Engineer: The target is a DUF985 domain-containing protein from Desulfovibrio.

Target sequence: MPLAALHATKILMNPEELIAHFTLAPHPEGGFYRRTYCSSGTIPQAALPSGFAGPRPFGTAILFLLREGDYSRLHRIRQDEIWHFYLGGPLRLALLGPDGAAREVMLGQNPLDGQHLQYAVPAGFWFGATPCPGSGFSLAGCTVSPGFDFADLKLGRRKELLTAFPAAAACIREFCPAKDSETDR

Starting binder sequence: QKFNFDDDDDDDDEDEDEILKKMKKYSKLWEELQEKYEKSGSEDLKKLIKKLQKALQKLQKKMQKALQQ

Folding the sequences together gives this model.
């Protein structure tokens, strides 16, 4: 069998098999994750910026999988978060900064086509993600420093975000989904 | 009596904030149990982790319904 044929068949992985293989669990934001690293060292609360409710690890890392059609809904954390693209098809990463401007970057394997292998989301940004159509799934890593705690996570609410950031309405409507679609005002 | 992790608290009026609070609590527990399982290989922990995964799947579906209004 020629190497080109083996290379062309690399998209044989079923996302459900990957979820089982890596023992991924549903994340509150959507998608499936597993924490793969949590530093044994901690930063005491007094040495953290204001707003942290307690001590934090130096850093944490997760695997994060989104199936085609899954969303990481718009959410915000207190830390910077670095996304690392690993497997699958291209992944849209939507960002909404404190000025209300929405933008997107693409994570993926083709950097010469403008896809990012790695991208840092600044602390305080609202962000979400979904695989491009036809991807099947996207698998990424997410690293957070100081380490992540669920107390740091805030999920976006569509109505509140639309009120606060009206210029980003299209982004908010997509990345804070409602299954009843366009009548969801 | 057999429990899944949300039977005692489950009410038909759970809103988004209550569901999220449960998901955060169960996700933290799931992370702790995974670490203990990786060290021990305990079949009891493996069974508990699977029950907790199913509870998280149910909570994710409830969250999706609550967000639809």
């Amino acid at each position: 069998m020629p190497l080109a044929a083996l290379h062309a068949t690399k998209i044989l992985m079923n996302p459900e098999e990957l979820i089982a293989h890596f023992t991924l669990a549903p994340h509150p934001e959507g998608g499936f994750y597993r924490r793969t690293y949590c530093s044994s060292g901690t930063i005491p609360q007094a040495a953290l910026p204001s707003g942290f409710a307690g001590p934090r690890p130096f850093g944490t890392a997760i695997l994060f999988l989104l199936r085609e059609g899954d969303y990481s809904r718009l959410h915000r954390i207190r830390q910077d978060e670095i996304w690392h693209f690993y497997l699958g098809g291209p992944l849209r990463l939507a960002l909404l900064g404190p000025d209300g401007a929405a933008r997107e970057v693409m994570l993926g394997q083709n950097p010469l086509d403008g896809q990012h292998l790695q991208y840092a989301v600044p602390a305080g940004f609202w962000f979400g993600a979904t695989p491009c159509p036809g991807s099947g799934f996207s698998l990424a890593g997410c690293t957070v420093s100081p380490g992540f705690d669920f107390a740091d996570l805030k999920l976006g609410r569509r109505k509140e975000l639309l009120t606060a950031f009206p210029a980003a309405a299209a982004c908010i409507r997509e990345f804070c989904p409602a299954k009843d679609s366009e009548t969801d005002r | 009596q057999k429990f899944n992790f949300d039977d005692d608290d489950d009410d038909d009026d759970e809103d988004e904030d209550e569901i999220l609070k449960k998901m955060k609590k169960y996700s933290k527990l799931w992370e702790e149990l995974q670490e203990k399982y990786e060290k021990s290989g305990s079949e009891d922990l493996k069974k508990l982790i699977k029950k907790l995964q199913k509870a998280l799947q149910k909570l994710q579906k409830k969250m999706q319904k609550a967000l639809q209004q």

Analyst: All structures and binding effects here are computed rather than measured, so they may be mistaken.

Engineer: What happens with E35->K in the binder's first helix and M63->E in its second?

Analyst: The pair is predicted to impair binding. Position 35 loses its salt bridge to target R35, while position 63 trades a faint contact with target L155 for a bridge to R73. The binder also shifts, so the cause is hard to place. The starting sequence remains the working design.

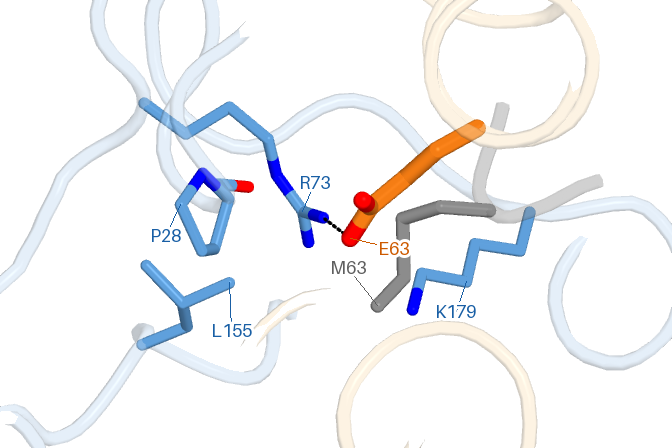
Binder M63->E with target P28, R73, L155 and K179, showing the old side chain in gray, the new in orange and target residues in blue. Here and below, any dashes link polar atoms that lie close in one sampled model; the text counts only contacts that most of the models share.

Engineer: And E35->K alone?

Analyst: This variant is predicted to bind worse. Lysine cannot pair with the positive target R35 and finds no lasting partner. The binder moves, losing contacts with target L155 and R157, which suggests that the glutamate helps hold it in place.

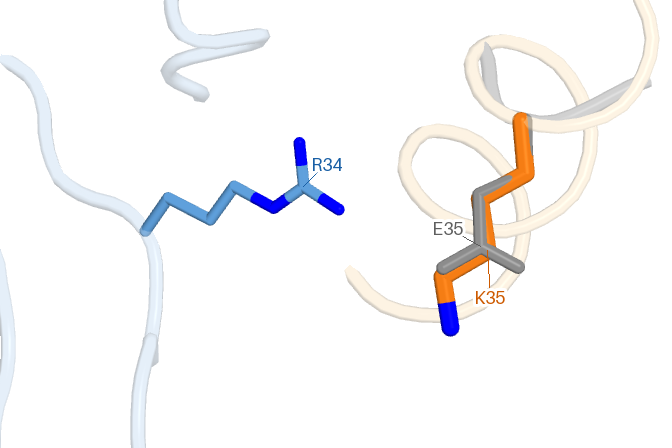
Binder E35->K with target R34, the old binder overlaid on the new pose.

Engineer: What does K28->M do in the first helix?

Analyst: Predicted binding is essentially unchanged. The salt bridge to target D149 goes, and methionine only grazes target F150, so that bridge seems dispensable. The working design keeps K28.

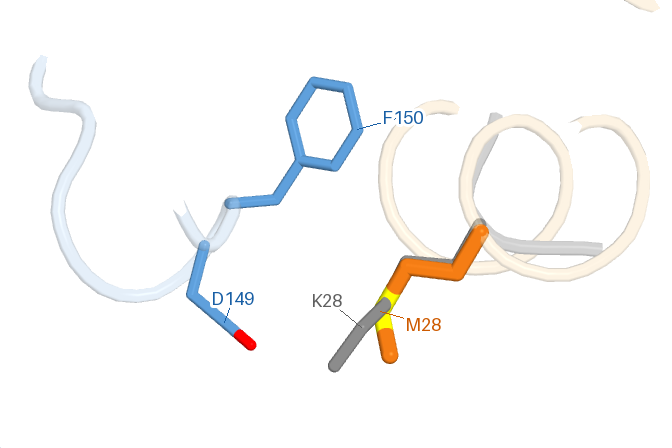
Binder K28->M with target D149 and F150.

Engineer: How about aromatic rings side by side, S27->W and K28->Y?

Analyst: The calculation strongly disfavors them. Tryptophan keeps serine's contact with target F150 and adds Y33, while tyrosine hardly reaches target D149. The binder shifts, and its L20 leaves target L155. The added bulk may displace the helix, though neither substitution is isolated.

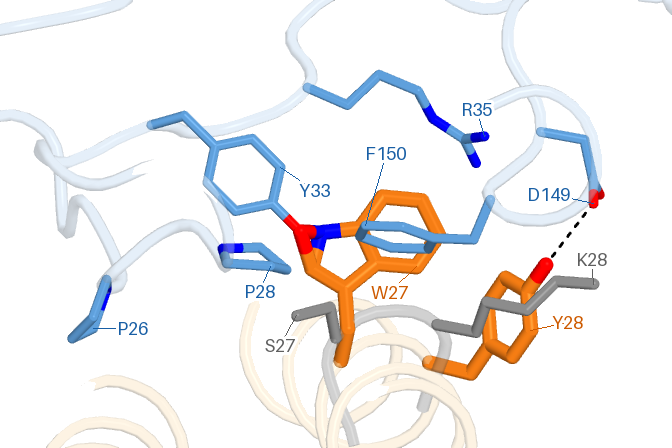
Binder S27->W and K28->Y with target Y33, R35, D149 and F150.

Engineer: Suppose K28->E comes with Q60->M in the second helix?

Analyst: The predicted effect is negative. Glutamate puts a negative charge beside target D149, probably turning attraction into repulsion. Methionine still rests on target P26 but cannot replace glutamine's hydrogen bond to the backbone of target G31. Either change could be responsible.

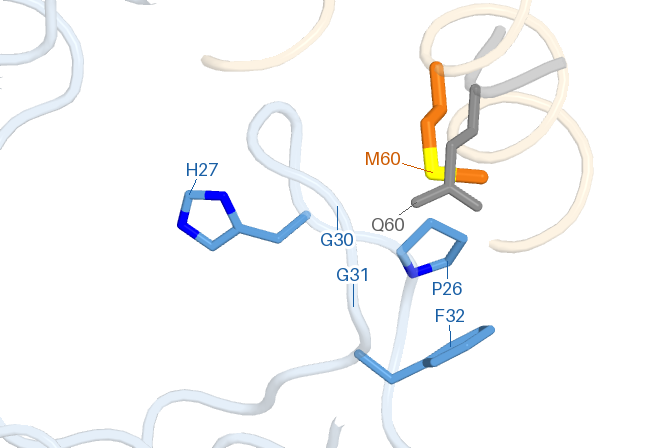
Binder Q60->M with target P26, H27 and G31.

Engineer: What about L20->P with E35->R, both in the first helix?

Analyst: By the model, that variant is less likely to bind. Proline retains leucine's contact with target L155, but it generally strains a helix. The new arginine faces target R35, replacing a salt bridge with like charges. Both are plausible costs.

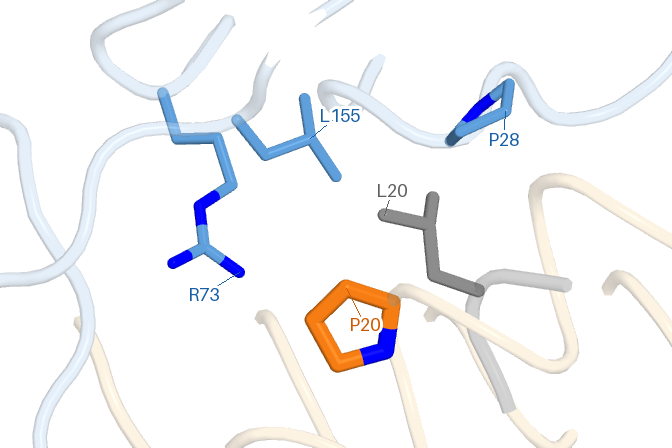
Binder L20->P with target P28, R73 and L155.

Engineer: How does L56->D fare in the second helix?

Analyst: It is predicted to bind far worse. Leucine lies against target P26, whereas the aspartate variant cannot be placed reliably, so its contacts are unknown. A likely reason is that a short, charged side chain is a poor partner for proline's nonpolar ring.

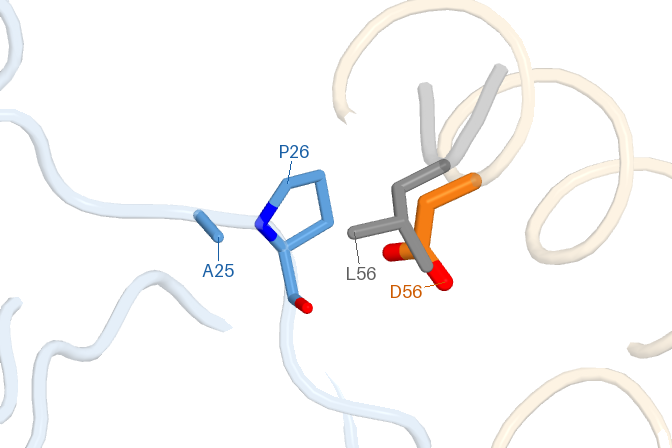
Binder L56->D with target A25 and P26.

Engineer: What follows from F3->L in the opening loop and W30->Y in the first helix?

Analyst: Together they are predicted to improve binding, and both enter the working design. Position 3 has no persistent target contact before or after. Tryptophan spreads over target T23, L24, A25 and R34; the smaller tyrosine keeps A25 and hydrogen-bonds to the T23 backbone, as binder Q53 now does too. These bonds may explain the gain, but a contribution from L3 cannot be excluded.

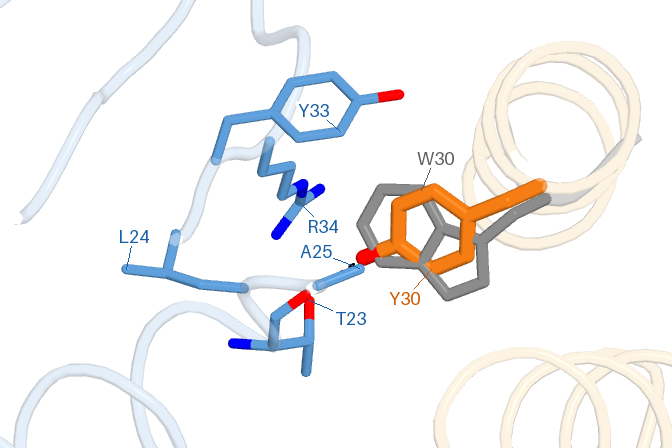
Binder W30->Y with target T23, L24, A25 and R34.

Engineer: On that background, what do K24->R and K28->Y do in the first helix?

Analyst: They are disfavored by the calculation. Arginine hydrogen-bonds to the backbone at target F150 and L153 but loses lysine's packing against L153. Tyrosine swaps the salt bridge to target D149 for a hydrogen bond and leans on D149 and F150. These reasonable-looking contacts do not clearly explain the decline.

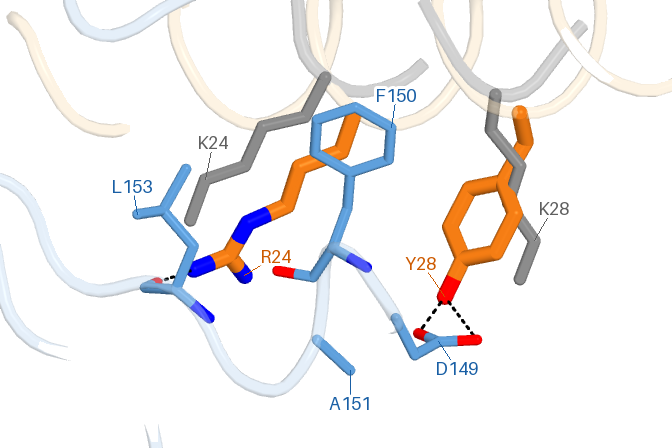
Binder K24->R and K28->Y with target D149, F150 and L153.

Engineer: And L20->E, about a turn earlier?

Analyst: The predicted effect is neutral, so the working design retains leucine. Glutamate preserves the contact with target L155 and adds a salt bridge to R157, while binder Q53 loses its bond to target T23. An added bridge need not bring a net gain.

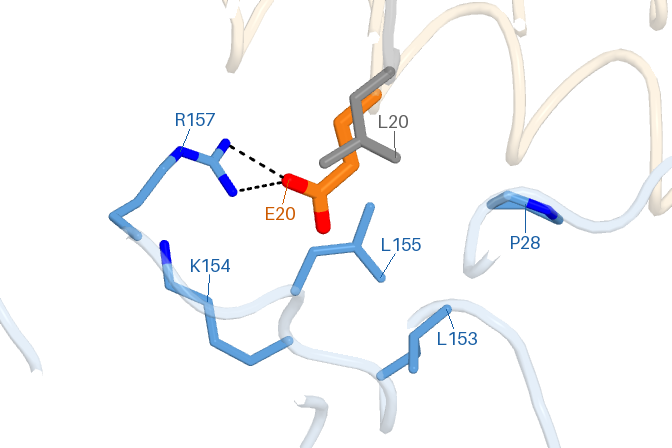
Binder L20->E with target L155 and R157.

Engineer: What about Y30->H with Q69->V at the binder's C-terminus?

Analyst: That combination is predicted to impair binding. Histidine touches target T23 and A25 but lacks tyrosine's backbone hydrogen bond, perhaps because it is shorter. Valine gives up glutamine's contact with target K179 and only brushes K159. The effects cannot be separated.

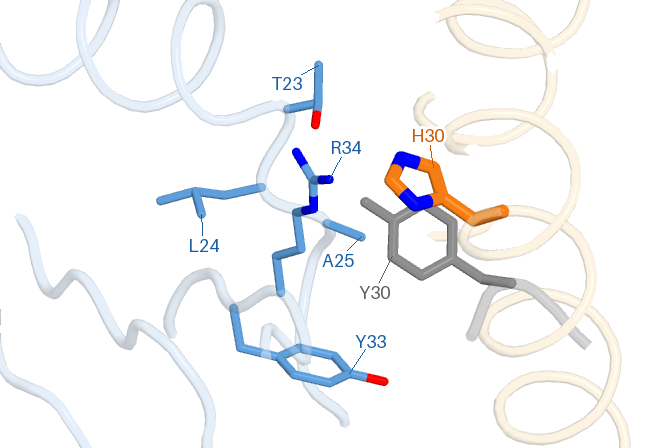
Binder Y30->H with target T23, L24 and A25.

Engineer: How does M23->I in the first helix compare?

Analyst: The model makes it much less likely to bind. Both side chains meet target P28, but with isoleucine, other residues along the helix lose contacts with target L155, L153 and Y33, while binder L67 gains contacts with target R73 and L155. Isoleucine branches near the backbone and may seat the helix less well than flexible methionine.

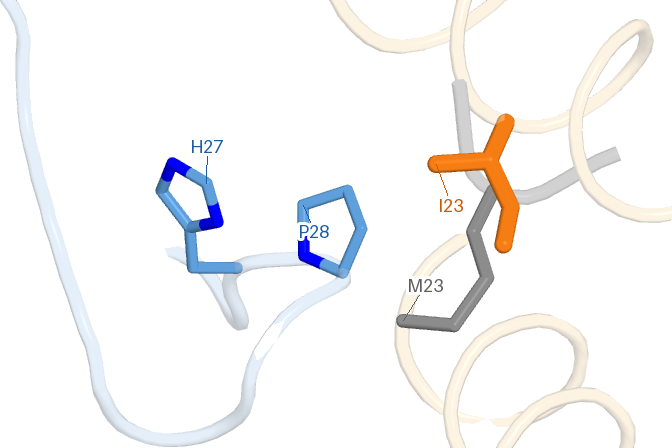
Binder M23->I with target H27 and P28.

Engineer: What if each helix gains a lysine, with E38->K and Q57->K?

Analyst: Binding is predicted to be worse. Position 38 loses its salt bridge to target R34 and merely skims T36, while position 57 stays against target P26. The charge reversal is the more obvious suspect, though it is not tested alone.

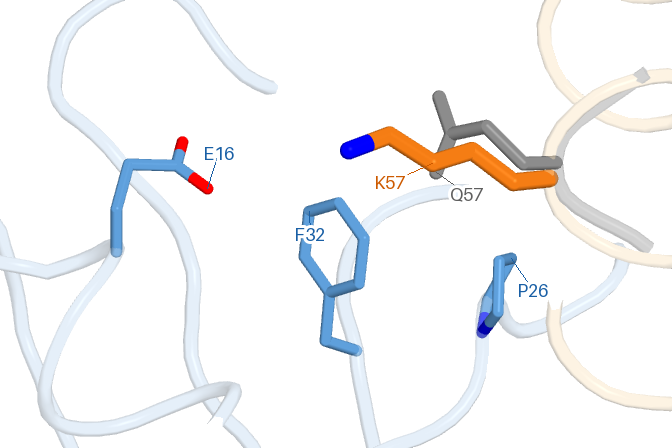
Binder Q57->K with target P26 and F32.

Engineer: What does E31->D do in the first helix?

Analyst: It is favored by the calculation and joins the working design. The shorter acid keeps the hydrogen bond to target Y33 and the packing against Y33 and R35, but loses the R35 salt bridge and the F150 contact. The backbone of binder S27 gains a hydrogen bond to target Y33, while binder Q53 and Q60 lose bonds to the target backbone. A closer fit around Y33 may outweigh those losses.

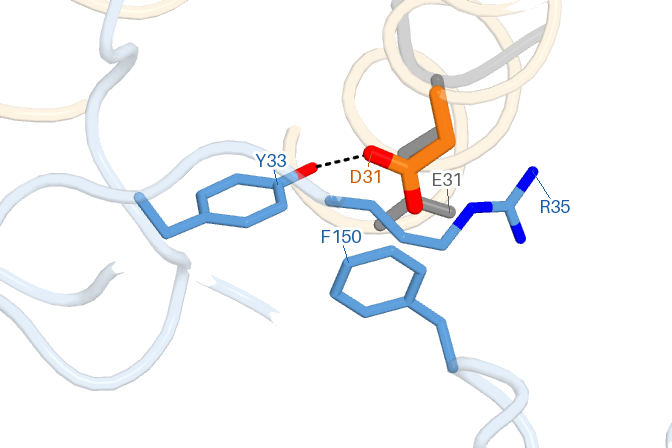
Binder E31->D with target Y33, R35 and F150.

Engineer: And D31->L at the same position?

Analyst: The predicted effect is strongly negative. Leucine still touches target R35, but its side chain cannot hydrogen-bond to target Y33. Binder S27 also loses its bond to Y33, and binder E35 its bridge to target R35. Since both acids bond to Y33, this site appears to need a polar acceptor.

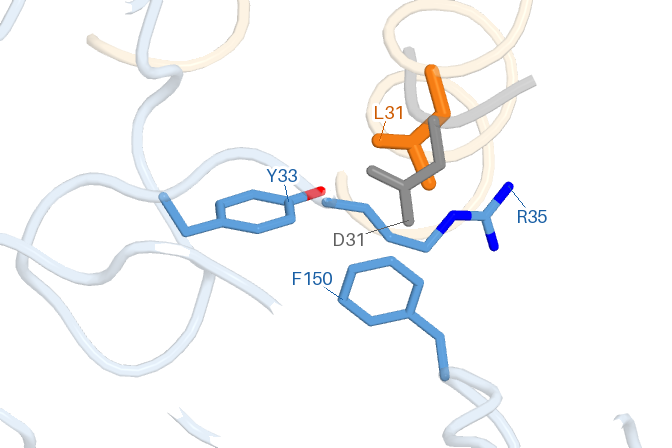
Binder D31->L with target Y33, R35 and F150.

Engineer: Which design comes out best overall?

Analyst: The one carrying F3->L, W30->Y and E31->D. It is predicted to bind far better than the start, with a confidently modelled interface.

Its sequence is: QKLNFDDDDDDDDEDEDEILKKMKKYSKLYDELQEKYEKSGSEDLKKLIKKLQKALQKLQKKMQKALQQ

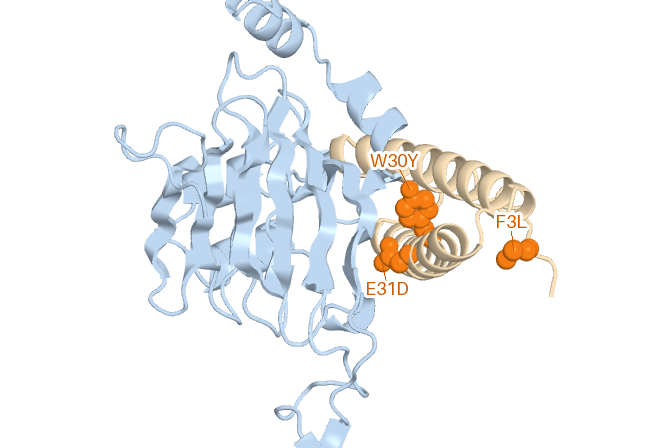
The whole final complex, with the target pale blue, the binder pale orange and side chains that differ from the start as orange spheres.

Engineer: What does this target want from a binder?

Analyst: The predictions favor nonpolar side chains of the proper shape against the target's prolines: binder L56 on P26 and binder M23 on P28. They favor a short acid at binder position 31 to bond with target Y33 and, on the evidence of paired substitutions, tyrosine at 30 to reach the target T23 backbone. Acids suit the target's arginines, with binder E35 facing R35 and, less certainly, binder E38 facing R34. Binder K24 holds the target backbone at F150 and L153, while binder positions 20 and 28 tolerate glutamate and methionine, respectively.

The calculations argue most strongly against aspartate at binder position 56, isoleucine at 23, leucine at 31, and bulky rings at 27 and 28 together. They also disfavor a positive charge at 35.